Shaping an antibody Fv against a DUF1653 protein

The target is a DUF1653 domain-containing protein from Cytophagales (residues written without a prefix): MNQKDYLVKATNNKDYNIRLCEILATGSETEACDKIYIIYKTPEGEYLKRVKHFHPMSGAPDVTYEIISSKEFAHYQQQKLI

The starting Fv, with heavy (H:) and light (L:) chains each numbered sequentially: VH: EVQLVESGGGLIQPGGSLRLSCAASGFTFSSYVMSWVRQAPGKGLEWVSVIYLNGNTYYADSVKGRFTISRDNSKNTLYLQMSSLRAEDTAVYYCARDRMQAFRYWGQGTMVTVSS VL: DIQMTQSPFTLSASVGDRVTITCRASQSDESSHNWYQQKPGKAPKLLIYAALILASGVPSRFSGSESGTDFTLTISSLQPEDFATYYCQQSENDIWTFGQGTKVEIK

The two are predicted to dock like this:
Amino acid sequence: MNQKDYLVKATNNKDYNIRLCEILATGSETEACDKIYIIYKTPEGEYLKRVKHFHPMSGAPDVTYEIISSKEFAHYQQQKLI
Amino acid sequence: EVQLVESGGGLIQPGGSLRLSCAASGFTFSSYVMSWVRQAPGKGLEWVSVIYLNGNTYYADSVKGRFTISRDNSKNTLYLQMSSLRAEDTAVYYCARDRMQAFRYWGQGTMVTVSS
Amino acid sequence: DIQMTQSPFTLSASVGDRVTITCRASQSDESSHNWYQQKPGKAPKLLIYAALILASGVPSRFSGSESGTDFTLTISSLQPEDFATYYCQQSENDIWTFGQGTKVEIK
């Protein structure tokens, strides 16, 4: 297993090893949106949000990783998995 | 209620051609990626083909050059044109509604038998 | 990198058992991993999508996990209606690939 398979770069340009993170939440952004998210807790206590955006028009999805605030994370805690 | 109903299966000789149809209802057909998935008797699932909203199509290697997926959004219908059929194409063929690369809704399937 | 290895191929279990099915597949940011249940004569039913997310209407005894290239379906307490065949499935590069299946049988 290659260690690089777990390293991701967030929009703040910092690298994170998601193998070391705890999954806190998963779900879909909206009913009409082809986006799913995973929210991790990093070893440093940050909230790292992964969003995968599917494109039914043309196929290839894209993925972003963003550090979010605890206030923003609270919004996602009110949502349940579909 | 989402419904997908396949039709057009039957018995055909090797080398023959057959067109399957999938009638969709209960959702906005033109807004969804659609796929065909098949299952040979007693065997596992095998994805066959996908059609995206822009018209892009992709195929499993086992069917490339012989099968053509298409859709008619005005009729809420998905098609699979099969040609140069082989015995190994014998299977139940399902149409499936694709969302986020997963198949939430499936039809009941239509049986295609390719035999001499 | 397309090889999917699903194990076990057959599993004998009793009602109430914890059942674990494993699928090894490639992992990338652009891949997705799903789990399906199929009973004889029926179309497959989506259980888990995006490796972790329970599909609507699926009982909470089903769960998914991922660790690198290993993807797992767990049934925490097997029920009589859970005797079926289970498939993992990967979507990557506009290709969908299914595992070979795991038949869960009554012991």

Every structure and binding outcome here is computed, not measured.

Problem: Rate H:L53Y with H:M100I for predicted binding: helps, hurts, or neutral?

Solution: Hurts, badly. In the starting design, H:Leu53 in CDR-H2 lies against the target's Pro56 and Met57, while H:Met100 in CDR-H3 meets Asp34 and Phe54. The variant has no reliable placement, so its contacts are unknown. The start remains the incumbent, the best design so far.

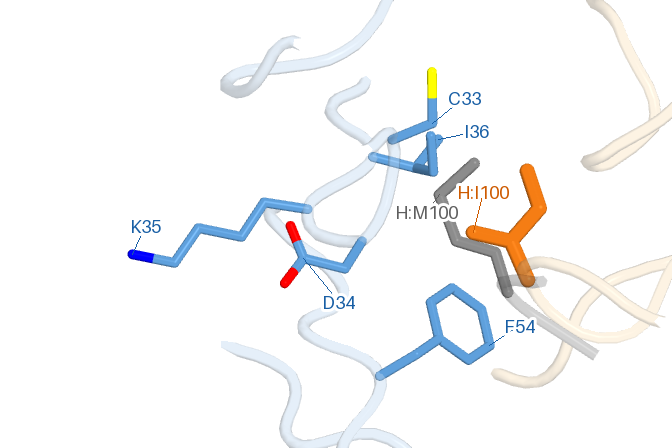
H:M100I near Asp34, Ile36 and Phe54, with the old side chain gray, the new one orange and target residues blue. In every panel, a dashed line is a polar contact in that particular model; the description keeps to bonds found in a majority of the models.

Problem: Is H:L53F with H:M100F a predicted improvement or a regression?

Solution: A large regression. Rigid rings replace the aliphatic side chains facing Pro56 and Phe54, and no dependable complex emerges. This step cannot tell us which ring is responsible.

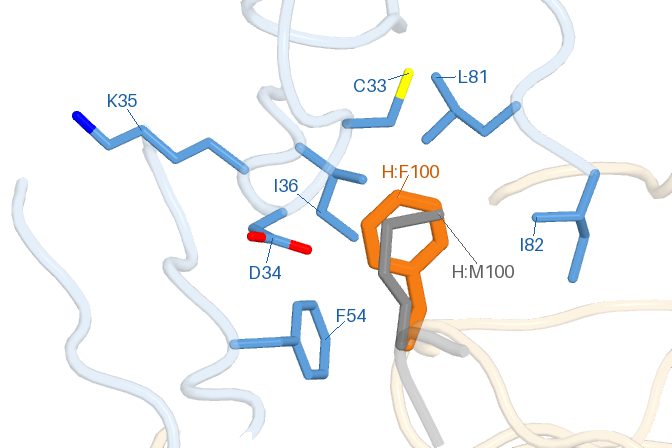
H:M100F beside target Asp34, Ile36 and Phe54.

Problem: Does H:L53W with L:S56A sacrifice predicted binding strength?

Solution: Yes, strength is sacrificed, and the placement is uncertain. L:Ser56 in CDR-L2 has no consistent target contact, so suspicion falls on tryptophan, which may disturb the backbone hydrogen bond from H:Leu53 to Pro56.

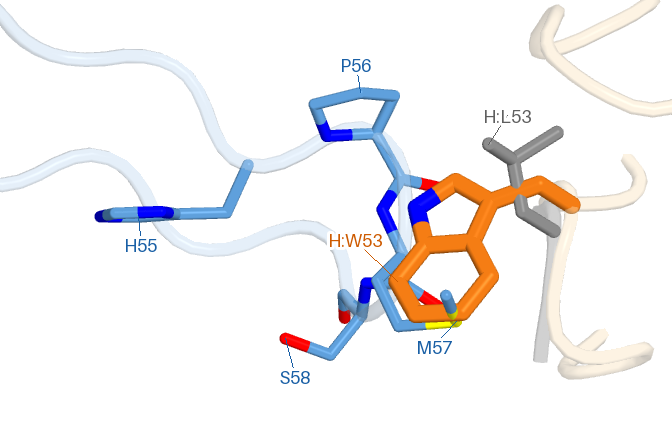
H:L53W, overlaid on the incumbent's pose, near target Pro56 and Met57.

Problem: Is the variant with L:Q27I, L:L52F and L:A55L modelled as stronger or weaker than the incumbent?

Solution: Neither; it is about on par and is not kept. L:Phe52 in CDR-L2 covers Ile23, Thr26 and Ile38 just as leucine does, suggesting that this largely nonpolar strand surface accepts either shape. L:Ile27 only grazes Asp5, like the glutamine before it, and L:Leu55 finds no lasting partner.

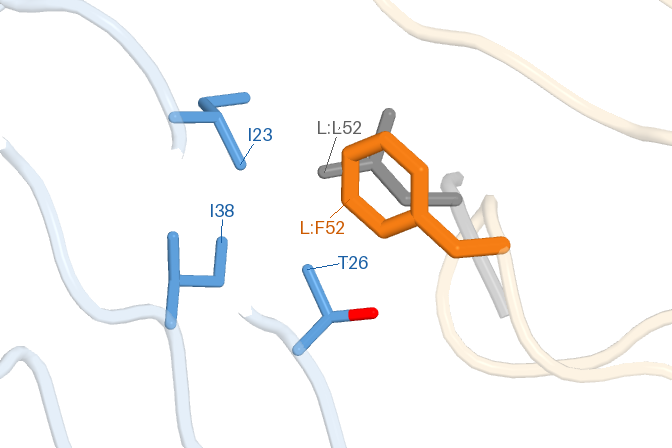
L:L52F with target Ile23, Thr26 and Ile38.

Problem: Do H:V33F and H:M100W bring about stronger predicted binding?

Solution: No, it weakens sharply. H:Val33 in CDR-H1 rests on Pro56, and H:Met100 on Asp34 and Phe54. Both replacements are much bulkier, so crowding is plausible, but there is no trustworthy structure to show it.

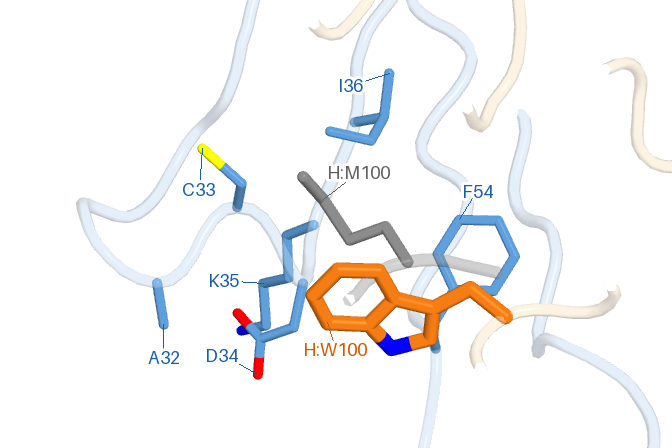
H:M100W near target Asp34, Ile36 and Phe54.

Problem: Imagine the incumbent altered only by H:L53F and L:S32K. How would its predicted affinity compare?

Solution: Far lower, with no settled binding position. L:Ser32 in CDR-L1 hydrogen-bonds to Lys52, so lysine there could bring like charges together. The ring replacing H:Leu53 beside Pro56 is also a suspect.

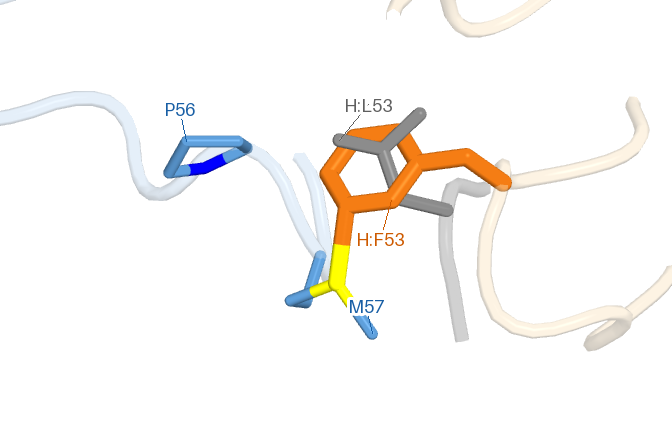
H:L53F with target Pro56 and Met57.

Problem: Rate H:M100F with L:Q27Y for predicted binding: helps, hurts, or neutral?

Solution: Helps, and both edits enter the incumbent. H:Phe100 keeps methionine's contacts with Asp34 and Phe54 and adds Ile36, which L:Tyr49 now also meets. In CDR-L1, where glutamine merely brushed Asp5, L:Tyr27 lies against Tyr6 on a target helix. Both rings plausibly bury more nonpolar surface, though neither earns the credit alone. Since H:Phe100 is acceptable here, H:L53F looks the likelier cause of their earlier joint loss.

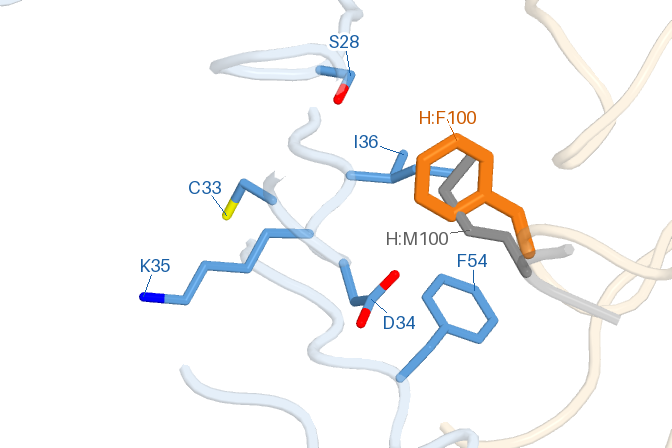
H:M100F among target Ser28, Asp34, Ile36 and Phe54.

Problem: In predicted binding, is H:Y52N with L:S31D an improvement or a regression?

Solution: A severe regression, leaving no credible placement. H:Tyr52 in CDR-H2 spreads over Pro56 and Gly59, which the smaller asparagine may fail to cover. L:Ser31 has a backbone hydrogen bond to Lys52; aspartate might seem suited to that lysine, but its own effect cannot be separated.

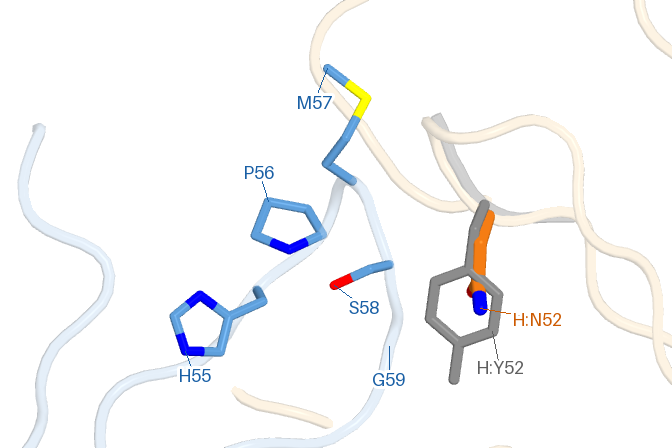
H:Y52N, overlaid on the incumbent's pose, along target His55 to Gly59.

Problem: Do L:L52P and L:L54M sacrifice modelled binding strength?

Solution: No, strength is roughly preserved, and the incumbent stays. Proline keeps Ile23 but gives up Thr26 and Ile38, while methionine loses a faint contact with Leu81. L:Tyr49 and L:Ala50 also leave Ile36. That these losses cost so little suggests a forgiving part of the interface.

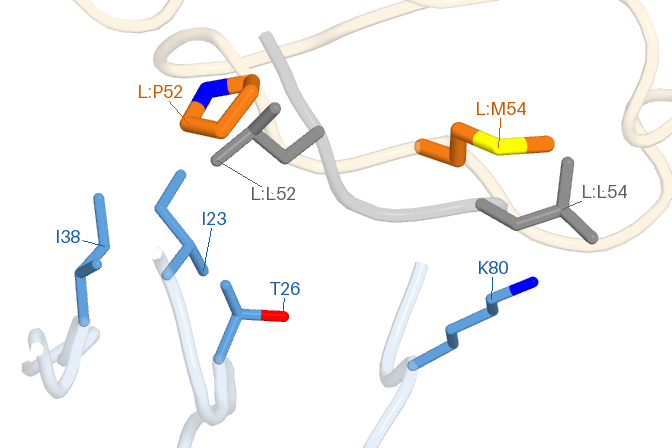
L:L52P and L:L54M with target Ile23, Thr26, Ile38 and Lys80.

Problem: Is the variant with H:L53V, L:D29Y and L:S32Q expected to bind more strongly or more weakly?

Solution: Much more weakly. L:Asp29 in CDR-L1 makes backbone hydrogen bonds to Arg50 and Lys52, lies against Val63 and hydrogen-bonds to Tyr65. Tyrosine may not fit that network, glutamine may overshoot serine's bond to Lys52, and valine shortens the side chain facing Pro56. The variant's geometry is too uncertain to choose among these explanations.

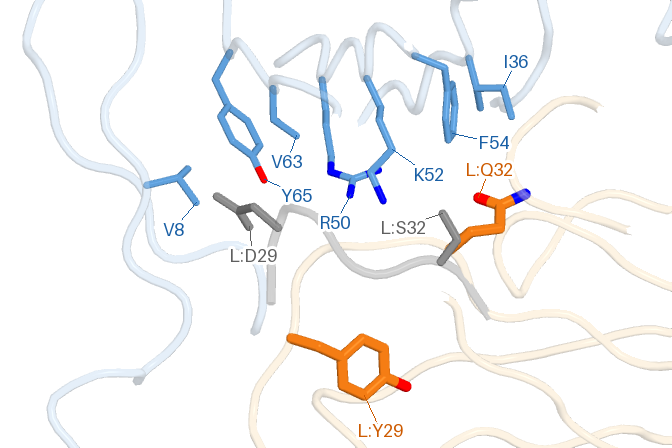
L:D29Y and L:S32Q, overlaid on the incumbent's pose, near target Arg50, Lys52, Val63 and Tyr65.

Problem: Do H:F100L, L:Y27W and L:S32K bring about stronger computed binding?

Solution: No, it weakens greatly, and the complex is poorly defined. Leucine removes the ring against Ile36 and Phe54, tryptophan enlarges the one against Tyr6, and lysine again risks repelling Lys52. Any of these could contribute.

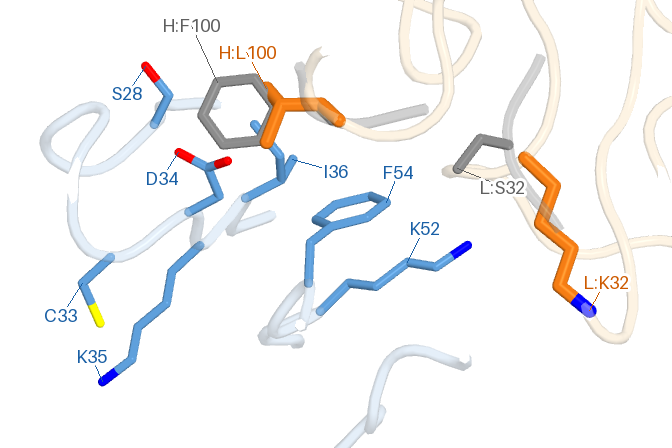
H:F100L and L:S32K with target Ile36, Lys52 and Phe54.

Problem: Imagine the incumbent with H:N56A, H:R99H and L:I53V. How would its predicted affinity compare?

Solution: Far lower. H:Arg99 in CDR-H3 forms a salt bridge with Asp34 and hydrogen-bonds to the backbone of Glu31 and Cys33. L:Ile53 rests on Thr26 and Gly27, while H:Asn56 skims Ser58. Every replacement has less reach, but without a reliable structure the cause stays open.

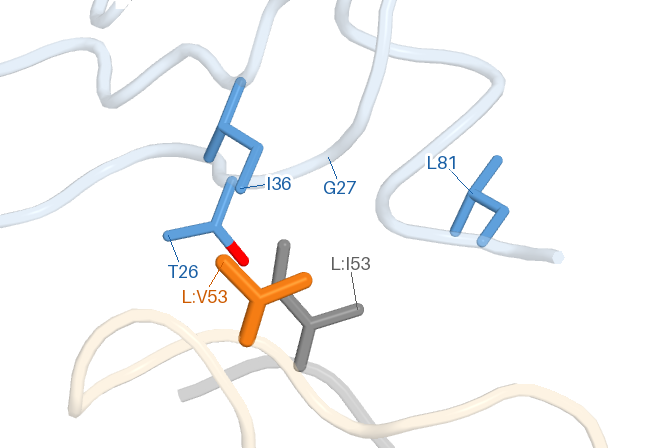
L:I53V near target Thr26, Gly27 and Ile36.

Problem: Rate H:R99Q, L:S31N and L:A50G together for predicted binding: helps, hurts, or neutral?

Solution: Helps, and all three are carried forward. H:Gln99 gives up arginine's salt bridge and its bonds to the target backbone, simply resting against Asp34. L:Asn31 keeps the backbone bond to Lys52, and L:Gly50 nearly leaves Ile36. These local changes do not explain the gain. Elsewhere, H:Phe100 adds Ser28 and Lys35 and L:Tyr27 adds Asp5, although L:Leu52 loses Ile23 and Thr26. Perhaps the edits let the rings settle closer.

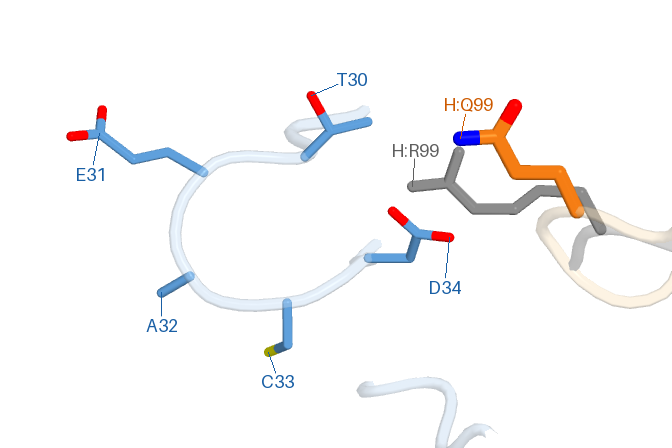
H:R99Q beside target Glu31, Cys33 and Asp34.

Problem: Is the variant with H:Y52K, L:N31Y and L:L52I a predicted improvement or a regression?

Solution: A large regression, and the binder shifts. Where tyrosine covered Pro56, Met57 and Ser58, H:Lys52 only brushes Ser58 and Gly59. H:Leu53 loses its backbone bond to Pro56, and H:Gln99 leaves Asp34. L:Tyr31 retains the bond to Lys52 and L:Ile52 meets Thr26 and Ile38, so the missing heavy-chain ring is the likeliest cause. New contacts, including a salt bridge from L:Glu66 to Arg50, do not compensate.

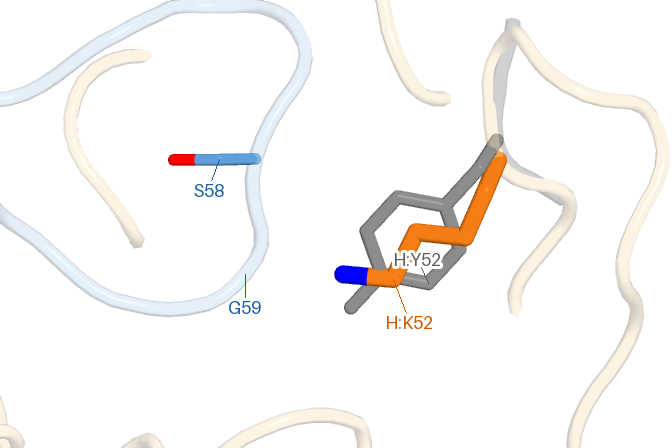
H:Y52K near target Ser58 and Gly59, with the incumbent overlaid on the variant's pose.

Problem: Do H:Y52F, H:F100Y and L:Y27I sacrifice predicted strength?

Solution: Yes, heavily, and no clear binding position remains. One hydroxyl disappears beside the Pro56 loop, another appears on the ring surrounded by Asp34, Ile36 and Phe54, and the ring against Tyr6 is removed. Burying the new hydroxyl could be costly, but this step does not isolate it.

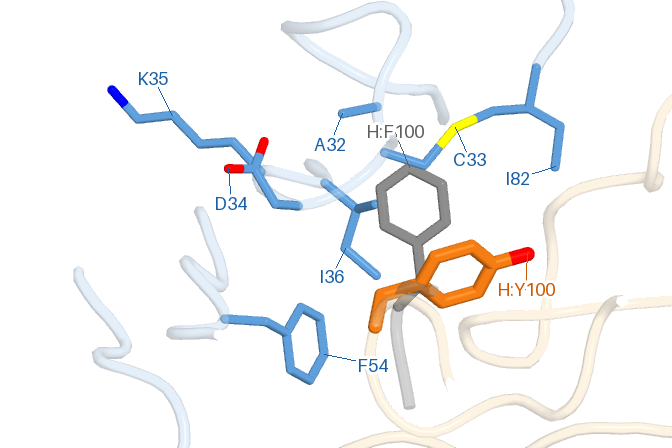
H:F100Y among target Asp34, Lys35, Ile36 and Phe54.

Problem: Is the variant with H:N54G and L:E30K modelled as a stronger or weaker binder?

Solution: Stronger, and it becomes the incumbent. In CDR-H2, asparagine leaned on Met57, whereas H:Gly54 bonds to it backbone to backbone, perhaps helped by glycine's flexibility. L:Lys30 in CDR-L1, like the glutamate before it, only skims Lys52, Pro61 and Val63, so its contacts show no benefit from the charge reversal. Elsewhere, L:Asp29 gains packing against Tyr65, L:Leu52 regains Thr26, and L:Asp94 bonds to the backbone of Ala60.

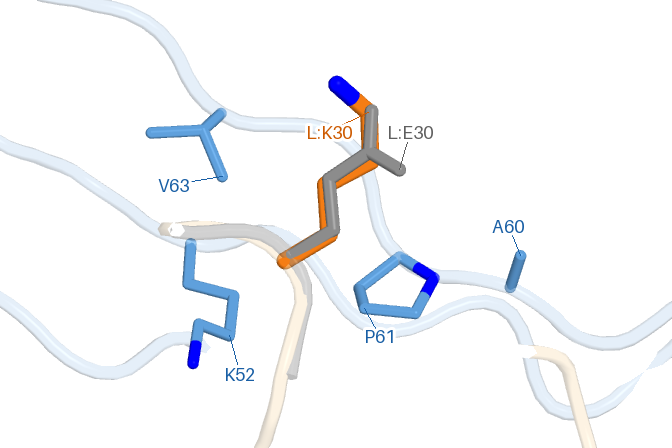
L:E30K near target Lys52, Ala60, Pro61 and Val63.

Problem: Do H:L53M and H:Q101Y bring about stronger predicted binding?

Solution: No, it weakens drastically. Flexible methionine replaces the leucine against Pro56 and Met57, and a bulky ring replaces the CDR-H3 glutamine against Phe54 and Pro61. Either could upset the fit, but the variant cannot be placed reliably enough to tell.

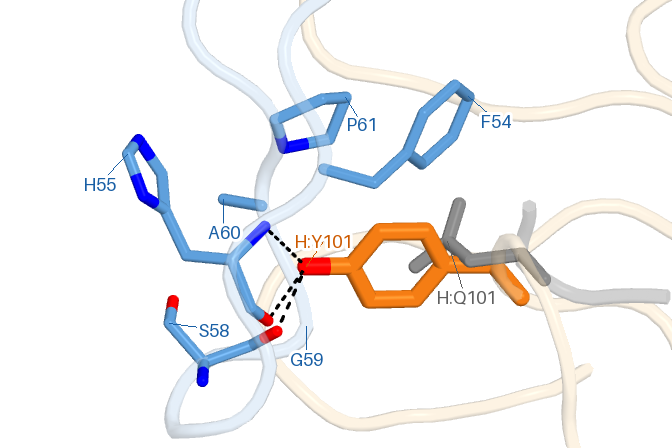
H:Q101Y near target Phe54, Gly59 and Pro61.

The best design carries H:N54G, H:R99Q, H:M100F, L:Q27Y, L:E30K, L:S31N and L:A50G. Its interface is modelled with confidence, and it is predicted to bind far better than the start: VH: EVQLVESGGGLIQPGGSLRLSCAASGFTFSSYVMSWVRQAPGKGLEWVSVIYLGGNTYYADSVKGRFTISRDNSKNTLYLQMSSLRAEDTAVYYCARDQFQAFRYWGQGTMVTVSS VL: DIQMTQSPFTLSASVGDRVTITCRASYSDKNSHNWYQQKPGKAPKLLIYGALILASGVPSRFSGSESGTDFTLTISSLQPEDFATYYCQQSENDIWTFGQGTKVEIK

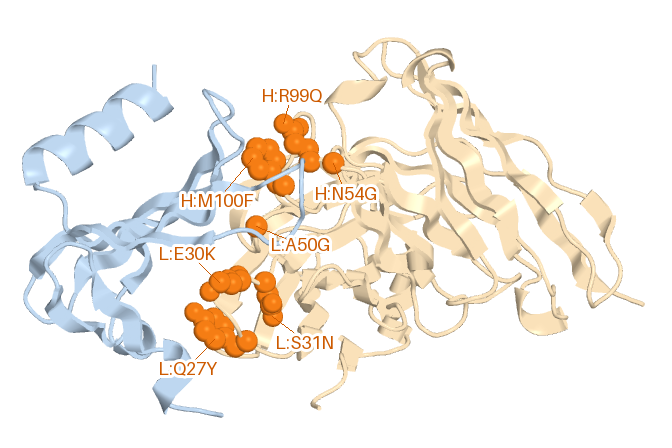
The whole final complex, target pale blue and binder pale orange, with side chains that differ from the start as orange spheres.

The predictions favor a binder that holds the target's Pro56 to Gly59 loop with a small hydrophobic H:Val33, an aromatic H:Tyr52 and backbone hydrogen bonds from H:Leu53 and H:Gly54. They favor the nonpolar ring of H:Phe100 against Ile36 and Phe54, flanked by neutral, polar H:Gln99 at Asp34 and H:Gln101 at Pro61. On the light chain, they favor aromatic L:Tyr27 against Tyr6, with compact, polar L:Asp29 and L:Asn31 around Lys52. L:Tyr49, L:Leu52 and L:Ile53 cover the strand surface around Thr26 and Ile36, where L:Leu52 tolerates other nonpolar shapes.

The cautions all come from combined edits. Every variant that replaces H:Tyr52, H:Leu53 or L:Ser32 is predicted to bind worse, so these are best left alone. The predictions also give no support to extra bulk at H:Val33, H:Gln101 or L:Asp29, or to exchanging H:Phe100 for leucine or tyrosine.